Mutating a minibinder against a LAGLIDADG homing endonuclease protein

The target is a homing endonuclease LAGLIDADG domain-containing protein from Candidatus Acetothermia bacterium, or possibly one domain of it. The site is a largely hydrophobic helical surface, bordered by charged residues and loops.

Target sequence: MNGRFSRPGAAAPPDATVIWVETQDEALHFIDGVLMATDGLANVRRKYRVEKGRKLYKLYVSPQGVEDVLALLSRAARYVPIGEIRVEG

The starting minibinder, 89 residues long: RRRIRRFVRSFLRKRGFRLNSVREARVRSSKGSVPILIFRASDKKGRKAYALVVRFPDGDIFFFLSDIKNDKAAEKLIRNFALFFLEER

Computed backbone of the complex, before any changes:
Amino acid sequence: MNGRFSRPGAAAPPDATVIWVETQDEALHFIDGVLMATDGLANVRRKYRVEKGRKLYKLYVSPQGVEDVLALLSRAARYVPIGEIRVEG
Amino acid sequence: RRRIRRFVRSFLRKRGFRLNSVREARVRSSKGSVPILIFRASDKKGRKAYALVVRFPDGDIFFFLSDIKNDKAAEKLIRNFALFFLEER
Repeated sequence: MNGRFSRPGAAAPPDATVIWVETQDEALHFIDGVLMATDGLANVRRKYRVEKGRKLYKLYVSPQGVEDVLALLSRAARYVPIGEIRVEG
Repeated sequence: RRRIRRFVRSFLRKRGFRLNSVREARVRSSKGSVPILIFRASDKKGRKAYALVVRFPDGDIFFFLSDIKNDKAAEKLIRNFALFFLEER
């Protein structure tokens, strides 16, 4: 059964890559569900950063999974609003 | 079907939700169609939650929503979630 976790407040994995995603609260539910259903490719945080009026949400992604997550977000953009995607580091 | 309902009811109960109804539907696109099960639930404070099972021949996909504005917003996300995976195939 996919979607095993909803993980508010989970500690960052030590090797995680951070991806910031410009989106909205409603769309974040969708993104979290898709990531959980695809073997938990990323850990979604509800906490966001505001830049020039835009909300950016944090994802913790294994370094090996970054390209897969970016492709998944690109596909998800067809269904929910996704703006800027920023890979940290 | 009875194993899916048991699983979802248990999932909801662990999170403080009581299952109110289960509805069967299909989501259709140019790529085909997929049967879905929509579970509606509420907690003791009347807050609503939704669970979705998308039933593919090679496995079921589970999606859980809470903290959502209203049924209309939930239905839109549920449809888009099913479409995301249907159109992947």

All structures and outcomes here are computed predictions, and none comes from an assay. At the start, Phe81, Phe84 and Phe85 on the binder's second helix cover a target patch around Phe30, Gly33, Val34 and Ala37. Beside them, Phe63 and Leu65 on the binder's fourth strand meet target His29. Each step mutates the parent, meaning the best design so far, and is compared with it.

Step 1 puts valine in place of Phe85 and isoleucine in place of Glu88, both on the second helix, and ranks far worse. Phe85 lies against target Val34, Ala37 and Thr38, whereas valine finds no lasting contact. Isoleucine gives up the salt bridge to target Arg75 and only grazes that residue and Thr38. Lost hydrophobic coverage and lost charge pairing probably both contribute.

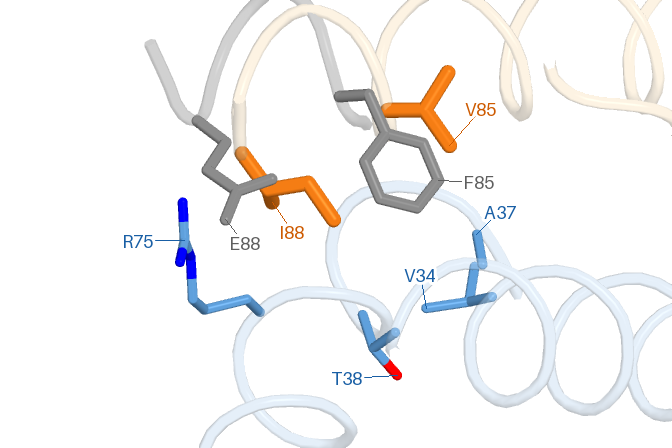
Valine in place of Phe85 and isoleucine in place of Glu88, with old side chains gray, new ones orange, and target Val34, Ala37, Thr38 and Arg75 blue. Each close-up shows one of several predicted models, with close polar atoms joined by dashes; only those that persist from model to model count as bonds in the text.

In step 2, with valine in place of Asp67 and alanine in place of Phe85, the modelled interface deteriorates sharply. In the parent, the loop residue Asp67 only brushes target His29. The variant cannot be placed reliably, so its contacts are unknown, but shrinking Phe85 would again be expected to uncover the target around Val34.

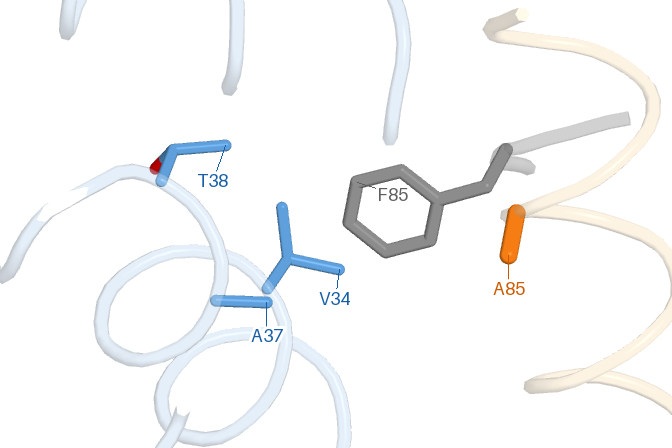
Alanine in place of Phe85, overlaid on the parent's pose, with target Val34, Ala37 and Thr38.

Step 3 tries glutamate in place of Asp67 and valine in place of Ala73, and the design ranks better. Glutamate carries the same charge one carbon farther out and forms a salt bridge with target Arg46. On the second helix, valine rests against target Glu26, which alanine hardly reaches, and binder Ile68 gains contact with target His29. Extra reach at either position could explain the gain. This design becomes the parent.

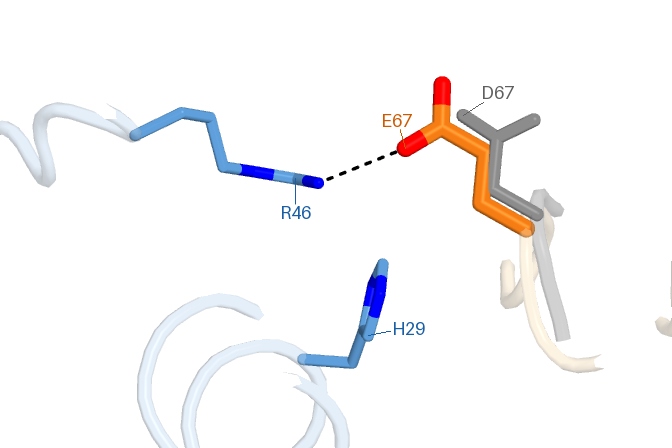
Glutamate in place of Asp67, with target His29 and Arg46.

Step 4, asparagine in place of Ile61 and alanine in place of Ser66, is predicted to diminish binding greatly. Ile61, on the fourth strand, only skims target Ala37, and Ser66, in the following loop, does the same at target His29. The variant has no dependable pose, and such light contacts do not explain why.

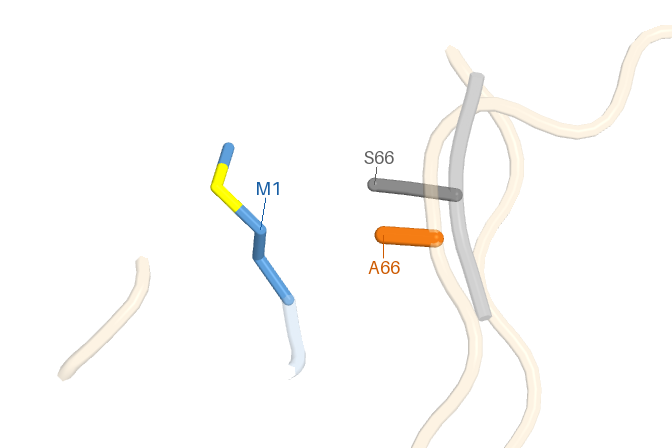
Alanine in place of Ser66, with target Met1.

Asparagine in place of Leu77 and phenylalanine in place of Leu83 make up step 5, which ranks far worse. In the parent, these second-helix leucines lean on target Glu26 and Tyr79 respectively. Where the variant sits is uncertain. Asparagine is polar and a poor helix former, while phenylalanine may crowd the target's tyrosine, so either could be responsible.

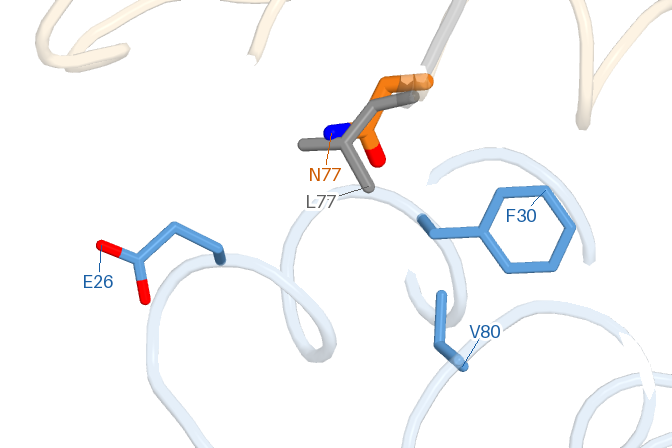
Asparagine in place of Leu77, with target Glu26, Phe30 and Val80.

Step 6 combines asparagine in place of Ile61 with tyrosine in place of Phe62, and the modelled interface deteriorates badly. Position 61 keeps its faint contact with target Ala37. The ring at 62 leaves Phe5, in the target's N-terminal loop, and now just grazes Ala37. That loss may matter, or asparagine may support the strand less well than the branched, hydrophobic isoleucine.

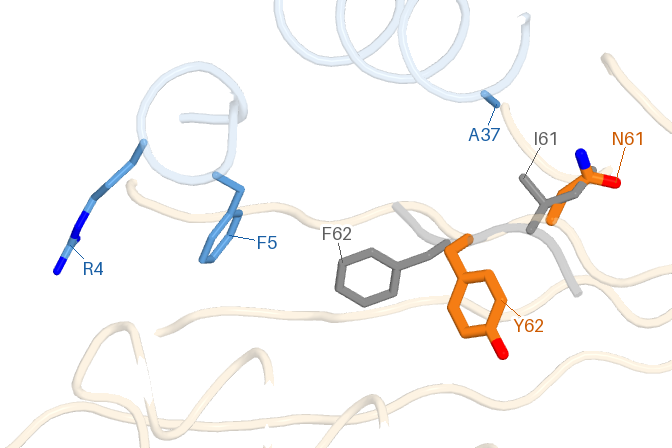
Tyrosine in place of Phe62 and asparagine in place of Ile61, with target Arg4, Phe5 and Ala37.

With valine in place of Phe81 and lysine in place of Leu83, step 7 ranks far below the parent. Phe81 normally spans target Phe30, Gly33 and Val34, and Leu83 meets target Tyr79. No trustworthy arrangement emerges for the variant. A glycine leaves a hollow on a helix surface, and valine is probably too short to fill the one at Gly33, though the new charge at 83 may also hurt.

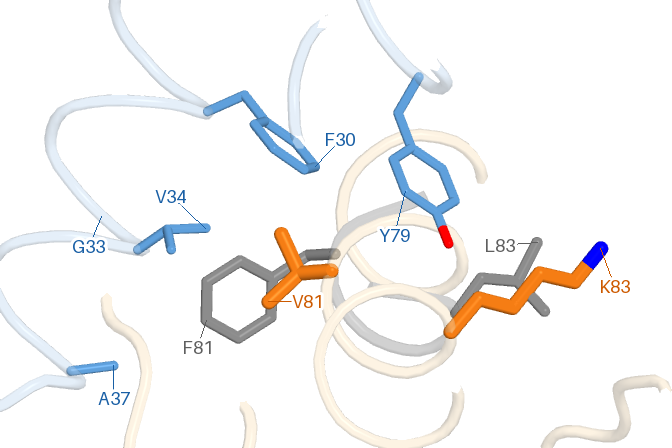
Valine in place of Phe81 and lysine in place of Leu83, with target Phe30, Gly33, Val34, Ala37 and Tyr79.

Step 8 places tryptophan in place of Phe62 and valine in place of Phe81, and is predicted to diminish binding severely. The parent's rings engage target Phe5 and the Gly33 patch respectively, but this variant also fails to settle convincingly. Valine at 81 is common to this step and the previous one, which casts suspicion on it without clearing the bulky tryptophan.

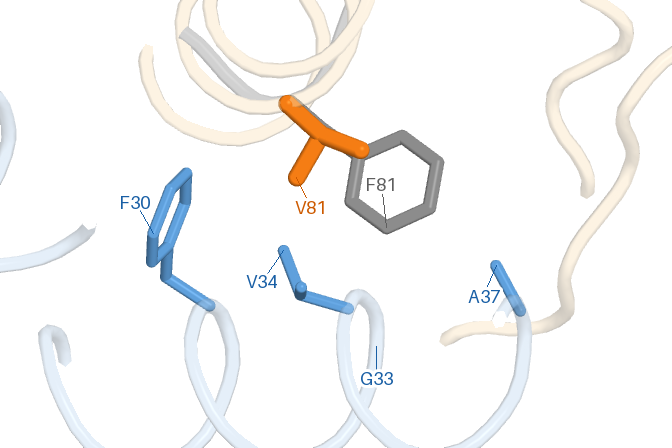
Valine in place of Phe81, with target Phe30, Gly33, Val34 and Ala37.

In step 9, valine in place of Ile68 and lysine in place of Asn80 leave the ranking essentially unchanged. The shorter loop residue keeps target His29 but lets go of Glu26. On the second helix, lysine does what asparagine does, touching target Phe30 and Tyr79 and hydrogen bonding to the Tyr79 backbone. Binder Lys76 gains a salt bridge to target Glu26, while binder Leu83 loses Tyr79. The changes seem to cancel, and neither mutation is kept.

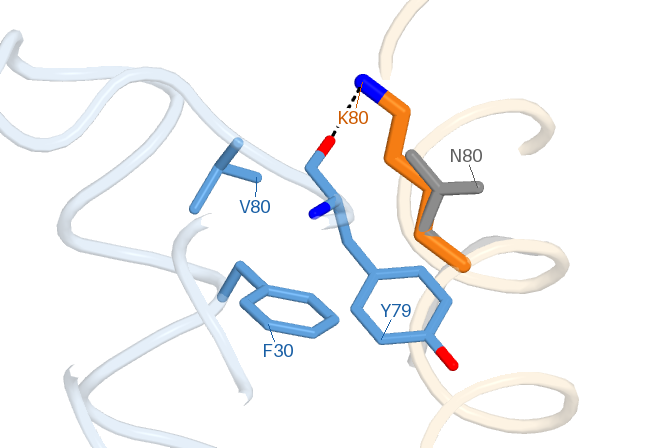
Lysine in place of Asn80, with target Phe30, Tyr79 and Val80.

Step 10 brings tyrosine in place of Phe62 and aspartate in place of Glu87, and the modelled interface improves. Tyrosine lies against target Arg4 as well as Phe5, and binder Val8 and Ala51, on the first helix and third strand, also close around Phe5. On the second helix, aspartate preserves the hydrogen bond to target Tyr79. Better enclosure of the target's loop is a plausible cause, although neither mutation is tested alone. Both pass into the new parent, and Asn61 now looks the likelier problem in step 6.

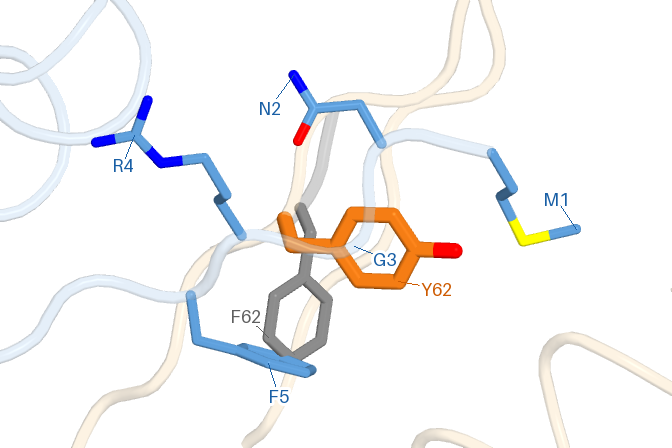
Tyrosine in place of Phe62, with target Met1 through Phe5.

Lysine in place of Asp60 and alanine in place of Ser66, in step 11, rank far worse. Neither side chain at 60, on the fourth strand, holds a contact with the target. Alanine sits more firmly on target His29 than serine does, but the binder shifts, and its Phe7, Val8 and Ala51 all come away from target Phe5. The gain at His29 apparently cannot make up for that.

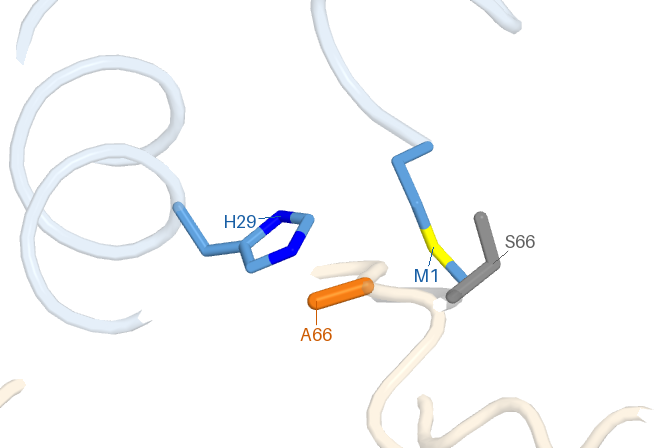
Alanine in place of Ser66, with target Met1 and His29.

Step 12 pairs lysine in place of Asp60 with asparagine in place of Ile61, and is predicted to diminish binding substantially. Position 60 still has no stable target partner, and 61 still skims target Ala37. Binder Phe81 gains Ala37, while binder Leu77 loses target Glu26. These small changes do not account for so large a drop, which may arise within the binder's own strand.

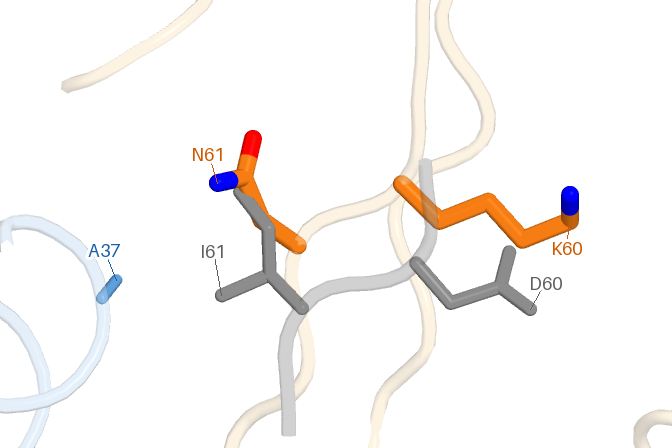
Asparagine in place of Ile61 and lysine in place of Asp60, with target Ala37.

For step 13, the mutations are asparagine in place of Ile61 and glutamine in place of Leu65, and the modelled interface deteriorates steeply. These strand positions lose touch with target Ala37 and His29 respectively, and binder Val8, Phe11 and Ala51 release target Phe5. Making the strand more polar seems to disturb packing well beyond the mutated residues.

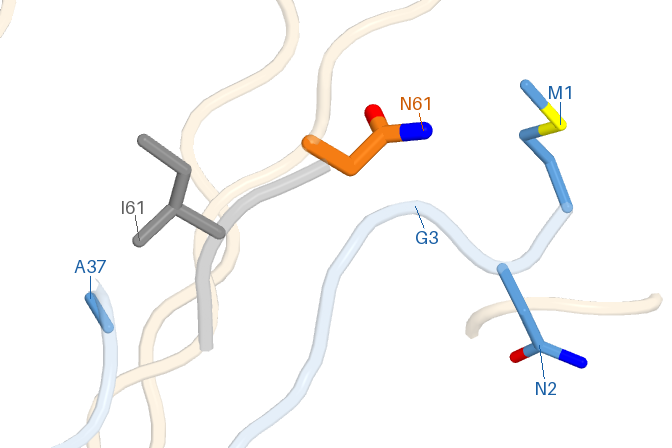
Asparagine in place of Ile61, with target Met1, Asn2, Gly3 and Ala37.

Step 14, tyrosine in place of Phe11 and glutamine in place of Tyr62, ranks worse. In the parent, Phe11 on the first helix meets target Phe5, and Tyr62 meets both Arg4 and Phe5. Neither replacement keeps a stable contact. Glutamine lacks a broad aromatic face, and the added hydroxyl at 11 may be awkward in a hydrophobic cluster.

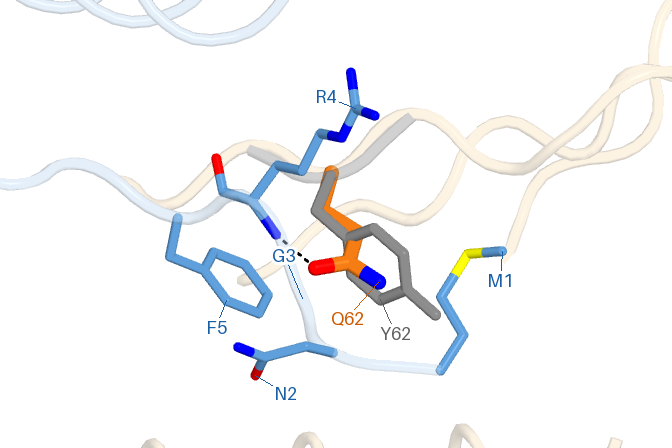
Glutamine in place of Tyr62, with target Met1 through Phe5.

In step 15, tryptophan in place of Phe7 and histidine in place of Glu88 are predicted to diminish binding. The larger ring on the first helix loses target Phe5. Histidine stays against target Arg75 and adds packing and a hydrogen bond with Tyr79, but the salt bridge disappears, as does the hydrogen bond from the backbone of binder Phe84 to Arg75. The new contacts seem not to repay the losses.

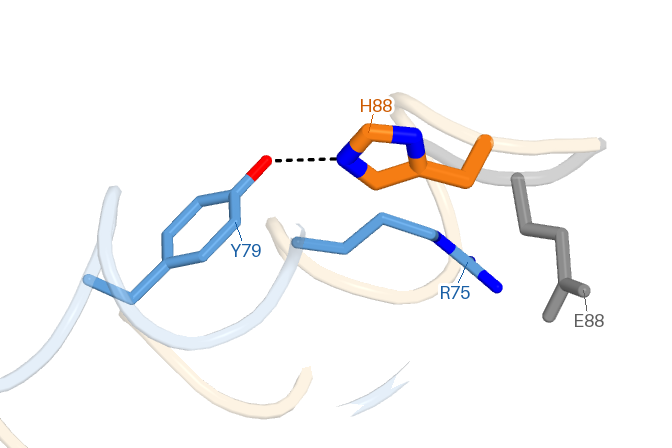
Histidine in place of Glu88, with target Arg75 and Tyr79.

Step 16 introduces tyrosine in place of Phe63 and phenylalanine in place of Leu83, and ranks far worse. Phe63 fits against target His29, Phe30 and Gly33, where a hydroxyl could be costly to bury, while Leu83 adjoins target Tyr79. The variant cannot be positioned with confidence. The same is true in step 5, which shares phenylalanine at 83, so the hydroxyl need not be the cause.

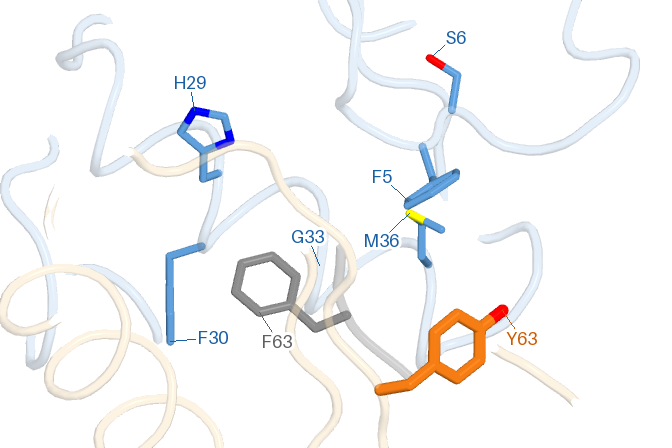
Tyrosine in place of Phe63, with target Phe5, Ser6, His29, Phe30, Gly33 and Met36.

With isoleucine in place of Glu67 and glutamate in place of Leu77 in step 17, the modelled interface deteriorates drastically. No reliable pose shows the new contacts. Still, isoleucine cannot keep the salt bridge to target Arg46, and glutamate at 77 would bring a negative charge to where leucine touches target Glu26, probably repelling it.

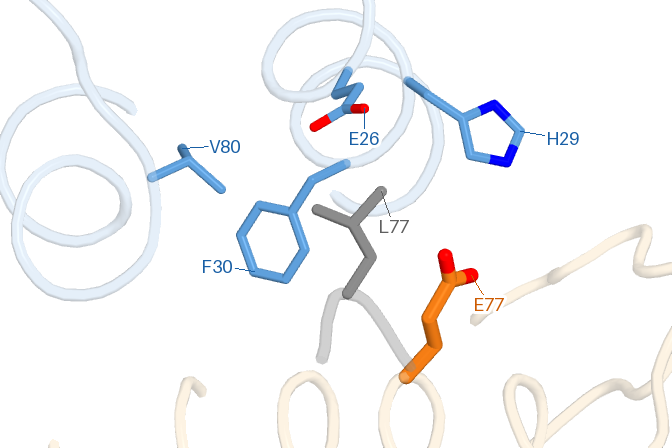
Glutamate in place of Leu77, with target Glu26, His29, Phe30 and Val80.

Step 18 has proline in place of Asp60 and tyrosine in place of Phe81, and it ranks far worse. Tyrosine retains target Phe30, Gly33 and Val34 and adds a hydrogen bond to the Gly33 backbone, while position 60 remains unengaged. The contacts leave the result unexplained. Proline may distort the strand, or burying the hydroxyl may cost more than its hydrogen bond returns.

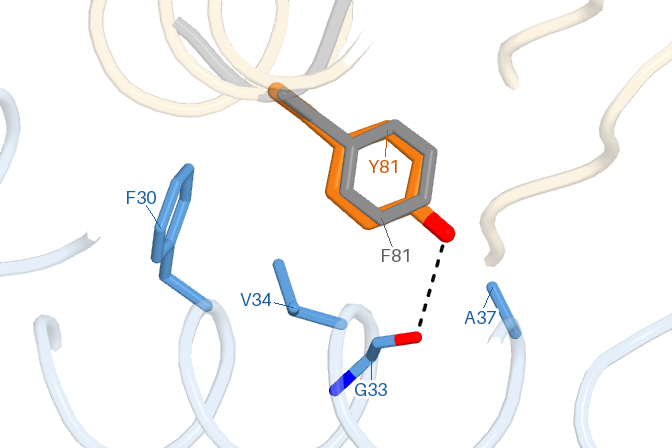
Tyrosine in place of Phe81, with target Phe30, Gly33, Val34 and Ala37.

The best design overall comes from step 10 and ranks far better than the start, with a confidently predicted interface. It carries tyrosine in place of Phe62, glutamate in place of Asp67, valine in place of Ala73 and aspartate in place of Glu87.

Final sequence: RRRIRRFVRSFLRKRGFRLNSVREARVRSSKGSVPILIFRASDKKGRKAYALVVRFPDGDIYFFLSEIKNDKVAEKLIRNFALFFLDER

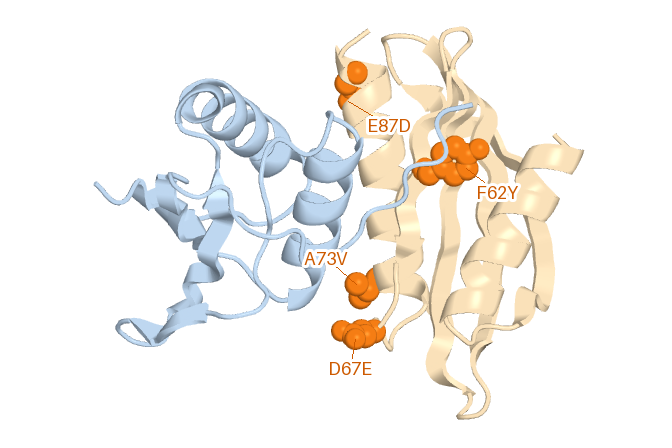
The whole final complex, with the target pale blue, the binder pale orange, and side chains that differ from the start as orange spheres.

Against this target, the predictions favor a core of phenylalanines at binder positions 63, 81, 84 and 85, covering the target's helical surface around Phe30, Gly33 and Val34. They also favor a second cluster around target Phe5, built from binder Phe7, Val8, Phe11, Ala51, Tyr62 and Phe64. Aliphatic side chains at binder positions 65, 68, 73, 77 and 83 line the edges along target Glu26, His29 and Tyr79. At the rim, the preferred design has glutamates at 67 and 88 for target Arg46 and Arg75, and hydrogen bonding residues at 80 and 87 for target Tyr79, where asparagine or lysine at 80 and either acid at 87 appear acceptable.

Because the mutations come in pairs, the warnings are inferences. The predictions disfavor designs that shrink Phe81 or Phe85, make Ile61, Leu65 or Leu77 polar, enlarge Leu83, or give up the salt bridges or the packing around target Phe5. They also argue for leaving binder Asp60 and Ser66 alone, since every variant that changes them ranks far worse, however little they touch the target.